# Reading an antibody interface with a BolA family protein

Target, a BolA family transcriptional regulator from the DPANN group: MKFTDQIKQKIELALPGAEVNVLDQSSEHQEHNPVGAHIEVQITYSGFAKKSLLEQHQMIYKILQEEMKEQIHALKIKSKIE

Starting antibody Fv: VH: QVQLVQSGAEVKKPGESVKVSCKASGYDFALYFMHWVRQAPGQGLEWMGWIYPGFGMTQYNEKFKGRVTITADKSTSTAYMELSSLRSEDTAVYYCARYERGLAYWGQGTTVTVSS VL: DIQMTQSPSSLSASVGDRVTITCKASQNISDFLAWYQQKPGKAPKLLISSASSLQSGVPSRFSGSGSGTDFTLTISSLQPEDFATYFCQQLFSTTLTFGQGTKVEIK

The site combines helical residues L53–Q58, Y61, K62, L64, Q65 and M68 with loop residues K50, K51, S52 and I81. Antibody residues are marked heavy or light and numbered sequentially along each chain; unmarked residues are the target's.

All structures and binding effects here are computed, not measured. Each round is compared with the baseline, the best design so far.

## Round 1

Q: What do heavy Y32E + light F92S do to the starting design?

A: The pair scores above it and becomes the baseline. In CDR-H1, heavy Y32 only grazed Q58 and K62, whereas glutamate hydrogen-bonds to Q58 and forms a salt bridge with K62. Light 92 stays marginal beside L53. The polar contacts may help, but either substitution could be responsible.

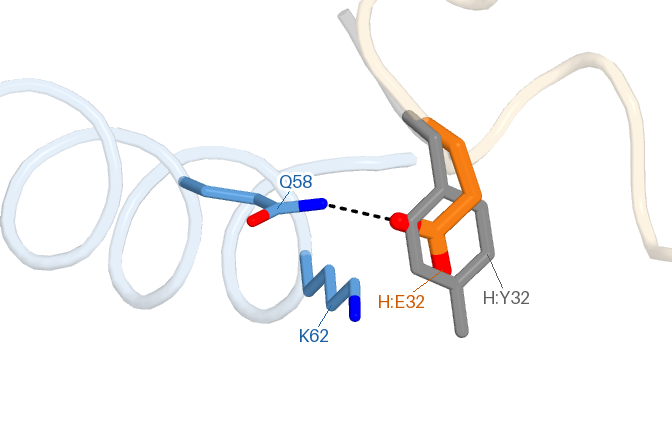
Heavy Y32E beside Q58 and K62, with the old side chain gray, the new one orange and target residues blue. Only one of the repeated predictions is pictured each time, with dashes for its possible hydrogen bonds; the text counts only contacts that most of the models share.

## Round 2

Q: How do heavy M57R + heavy Y99E fare?

A: They score about level, so the baseline stays. In CDR-H2, arginine keeps methionine's packing on Y61 and adds a hydrogen bond to the L75 backbone. In CDR-H3, heavy E99 still bonds to S52 but trades tyrosine's bond to E55 for a like-charge encounter. Gain and cost may cancel.

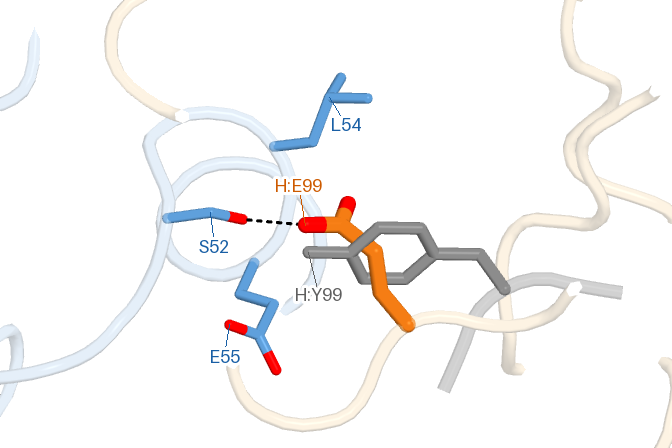
Heavy Y99E with S52, L54 and E55.

## Round 3

Q: What about heavy Y99E + light S92F?

A: The modelled interaction gets weaker. Heavy E99 again sits near negative E55, while the restored light F92 hardly reaches L53. Compared with round 2, this could reflect a preference for serine at light 92 or the absence of heavy R57.

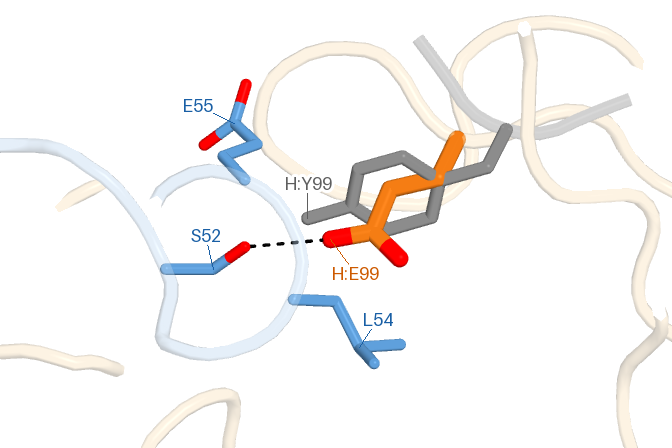
Heavy Y99E near S52, L54 and E55.

## Round 4

Q: What follows from heavy Y52I + heavy M57T in CDR-H2?

A: The variant scores below the baseline. Both smaller residues still pack on Y61, but isoleucine has no hydroxyl to maintain tyrosine's hydrogen bond to Q65, a plausible cost.

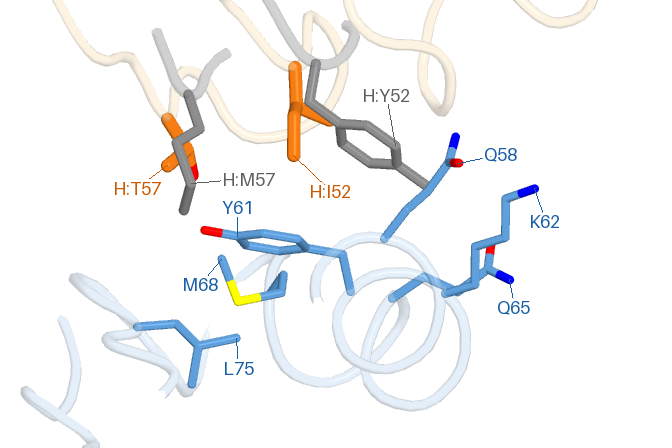
Heavy Y52I + heavy M57T facing Y61, Q65 and neighboring residues.

## Round 5

Q: How does the interface take light F32W + light L91D + light S92K?

A: Predicted binding weakens. In CDR-L1, tryptophan covers K50, K51 and S52 just as phenylalanine did, and the two new CDR-L3 charges find no partners. Heavy E32 loses its salt bridge and heavy Y99 its bond to E55, suggesting that the disturbance spreads.

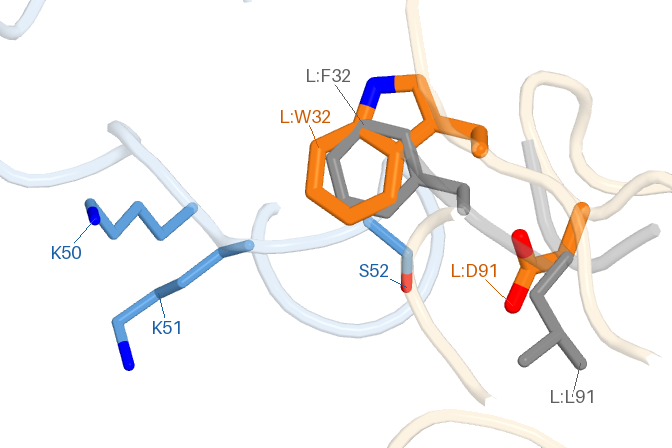
Light F32W + light L91D beside K50, K51 and S52.

## Round 6

Q: Where do heavy E32Y + heavy Y99E + heavy R101E lead?

A: To a stronger modelled interaction and a new baseline. The restored heavy Y32 now packs on Q58 and K62 and hydrogen-bonds to K62, so the salt bridge is dispensable. Heavy R101 only brushed E55; its replacement packs on K50 and bonds to E55 through the backbone.

Glutamate near positive K50 may be favorable, though no substitution is isolated. Heavy E99 is carried forward despite still lying close to E55.

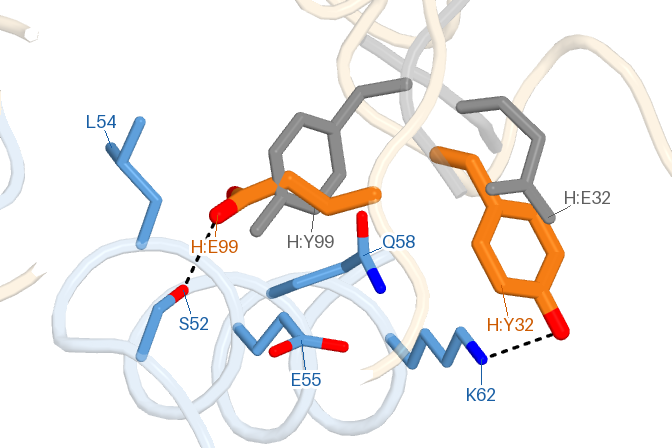
Heavy Y99E + heavy E32Y with S52, L54, E55, Q58 and K62.

## Round 7

Q: What is the effect of heavy L31H + light F32W?

A: The design scores far below the baseline. Histidine packs on K62 and Q65 as leucine did, and tryptophan extends light 32's contacts from I81 to K50, K51 and S52. However, heavy Y32 loses both its packing and its bond with K62, which may outweigh the wider coverage.

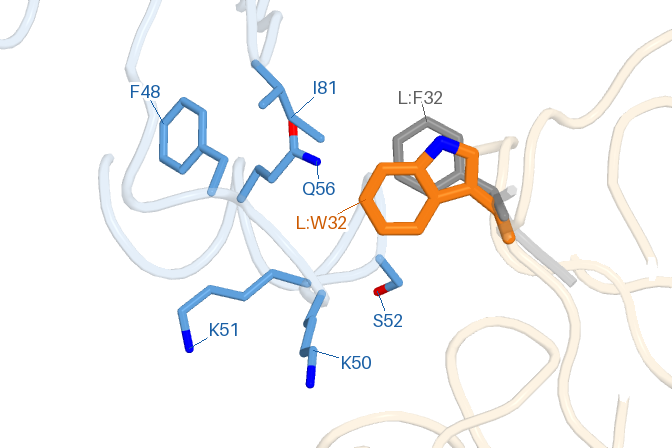
Light F32W among K50, K51, S52 and I81.

## Round 8

Q: How do heavy Y32N + heavy Y52L + light S93T compare?

A: They score below the baseline. Asparagine bonds to Q58 but gives up tyrosine's hold on K62. Heavy L52 keeps Y61 without the Q65 bond, echoing round 4, and heavy F33 slips off Y61. Light 93 remains peripheral, so the heavy-chain losses seem the likelier cause.

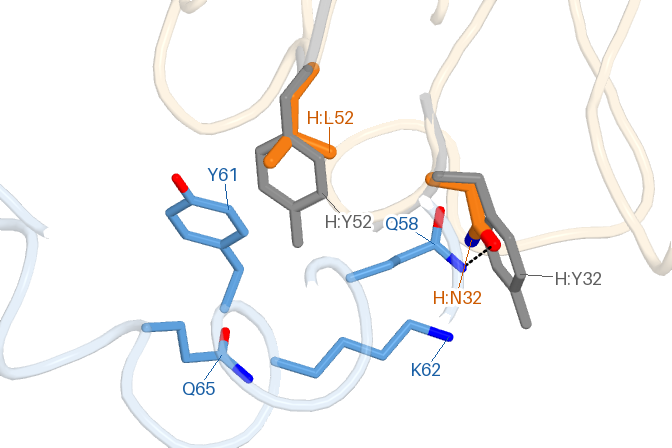
Heavy Y32N + heavy Y52L with Q58, Y61, K62 and Q65.

## Round 9

Q: What happens with heavy E100N + light S53G + light S92K?

A: The modelled interaction gets much weaker. The original residues only skimmed E55, K50 and L53, respectively. Glycine loses its slight contact and light F32 leaves I81, but these small changes do not explain so large a drop.

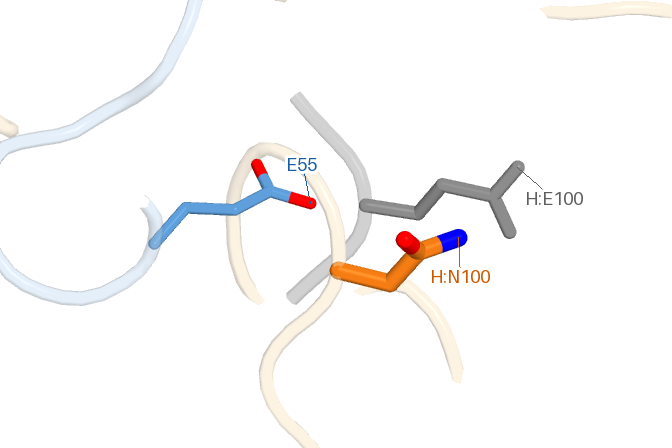
Heavy E100N near E55.

## Round 10

Q: What comes of heavy M57L + light L96F?

A: This pair scores above the baseline and replaces it. Leucine preserves methionine's packing on Y61. In CDR-L3, light L96 scarcely reached L54, whereas the larger phenylalanine packs against it. Light S50 also gains a hydrogen bond to the K50 backbone. Better burial of hydrophobic L54 is a reasonable explanation, though the substitutions were not separated.

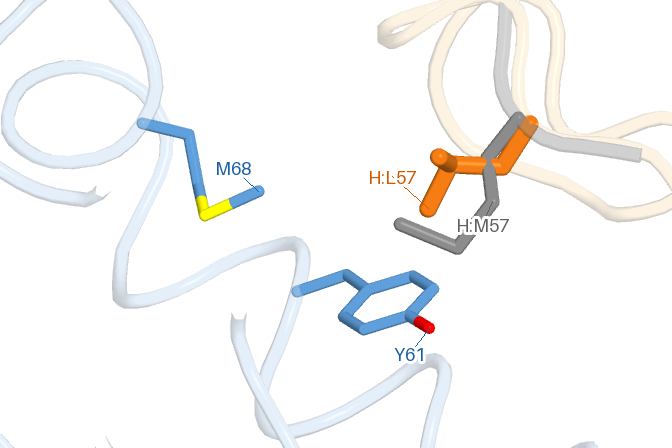
Heavy M57L beside Y61 and M68.

## Round 11

Q: How does the model judge heavy E100A + light L91F?

A: Predicted binding becomes much weaker. Alanine loses a faint contact with E55. Light F91 still packs on S52 but lacks leucine's backbone-to-backbone bond with L53, and light S50 loses its bond to K50. The bulky ring may shift the backbone, although heavy E100 was also replaced in round 9's large drop.

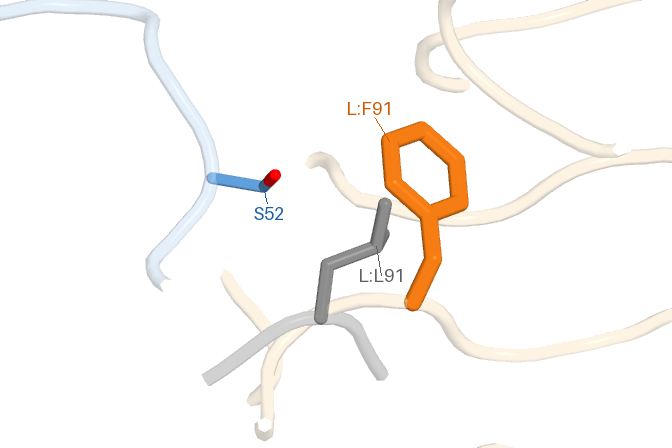
Light L91F next to S52.

## Round 12

Q: What do heavy F55M + light F96Y change?

A: The modelled interaction gets weaker. In CDR-H2, methionine retains Y61 and M68 but loses phenylalanine's packing on Q65, and heavy L31 and heavy Y52 let go of Q65 too. Light Y96 keeps L54 and adds a bond to S52, while light L91 loses its L53 bond. The new hydroxyl apparently cannot offset these losses.

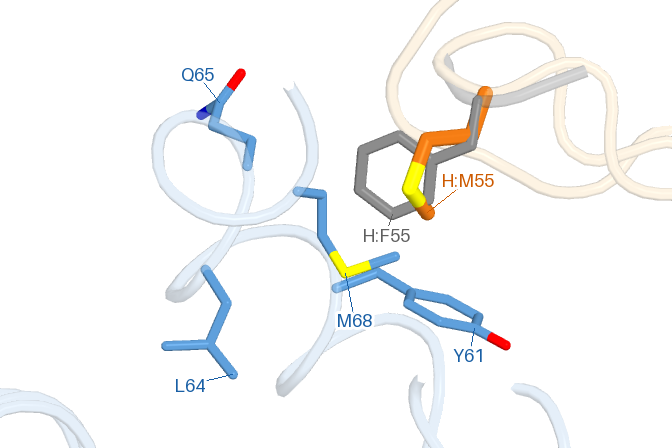
Heavy F55M with Y61, L64, Q65 and M68.

## Round 13

Q: And heavy Y52P + heavy L57I?

A: They score far below the baseline. Both original residues packed on Y61, but the variant cannot be placed reliably, so its contacts are unknown. Proline cannot supply tyrosine's bond to Q65 and may distort CDR-H2.

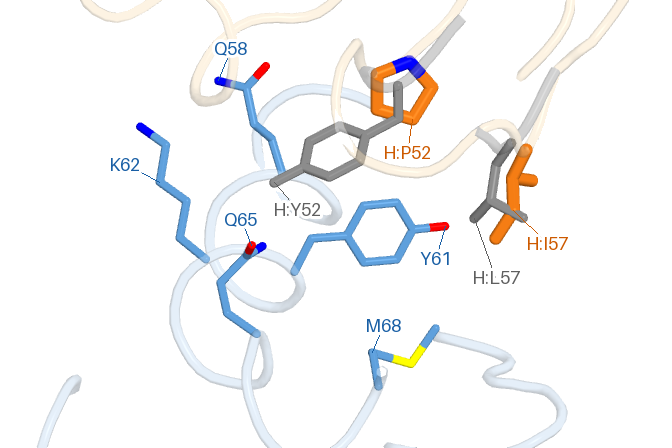
Heavy Y52P + heavy L57I overlaid on the baseline's pose, near Y61, Q65 and M68.

## Round 14

Q: What results from heavy Y32L + heavy Y52D + heavy F55L?

A: A far weaker modelled interaction, with an uncertain binding position. The three rings being replaced covered Q58, Y61, K62, Q65 and M68, so their joint removal plausibly strips away much of the support along the helix.

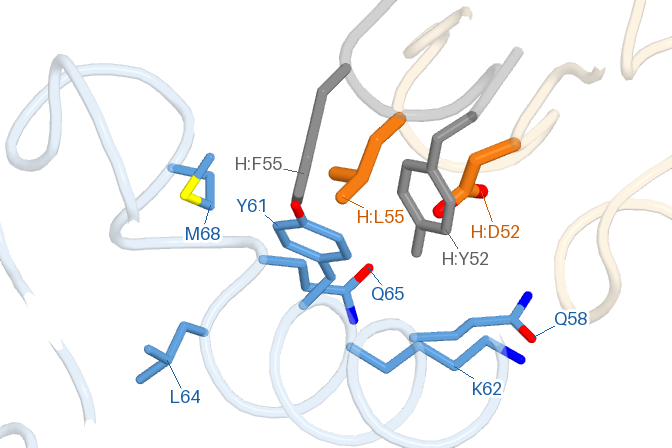
Heavy F55L + heavy Y52D with Y61, Q65, M68 and nearby residues.

## Round 15

Q: How do heavy W50N + light S92I + light S93W perform?

A: The variant scores far below the baseline, and the model settles on no trustworthy arrangement. Heavy W50 packed on L54, which small, polar asparagine would cover poorly. Bulky replacements for the two serines might also crowd L53 and L54.

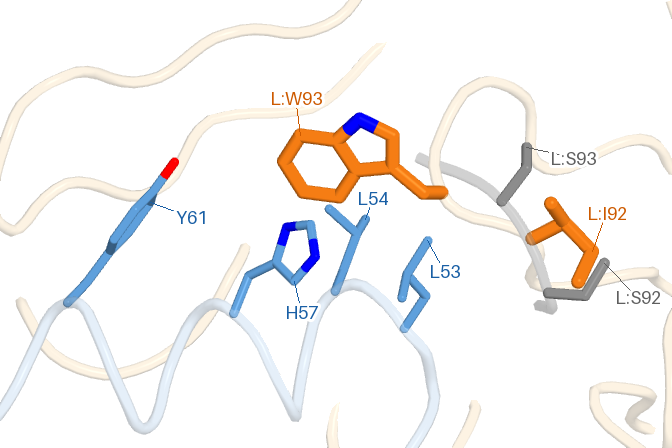
Light S93W + light S92I overlaid on the baseline's pose, near L53, L54, H57 and Y61.

## What the predictions favor

The best design comes from round 10 and carries heavy M57L + heavy Y99E + heavy R101E + light F92S + light L96F. It scores far above the start, with a confidently predicted interface.

Final sequence: VH: QVQLVQSGAEVKKPGESVKVSCKASGYDFALYFMHWVRQAPGQGLEWMGWIYPGFGLTQYNEKFKGRVTITADKSTSTAYMELSSLRSEDTAVYYCAREEEGLAYWGQGTTVTVSS VL: DIQMTQSPSSLSASVGDRVTITCKASQNISDFLAWYQQKPGKAPKLLISSASSLQSGVPSRFSGSGSGTDFTLTISSLQPEDFATYFCQQLSSTTFTFGQGTKVEIK

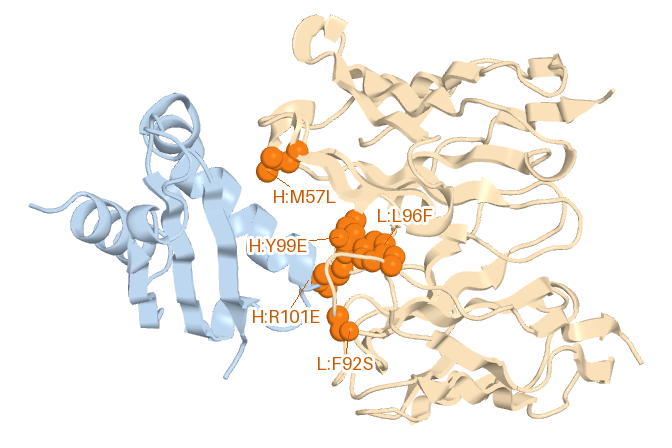
The final complex, with the target pale blue, the binder pale orange and side chains that differ from the start as orange spheres.

The predictions favor aromatic cover on the helical face. Heavy F33, heavy W50 and light F96 surround L54, while heavy F33, heavy Y52, heavy F55 and heavy L57 pack on Y61. Tyrosines at heavy 32 and heavy 52 combine packing with hydrogen bonds to K62 and Q65, supported by heavy L31.

Around K50–E55, the favored design has glutamates at heavy 99 and heavy 101, phenylalanine at light 32, and light S50 and light L91 bonding to the target's backbone. Light 92 stays small.

Variants scored lower whenever they replaced heavy Y52, heavy F55, heavy E100 or light L91, or introduced light W32 or light K92. These changes always came with others, so they are cautions rather than individually established effects.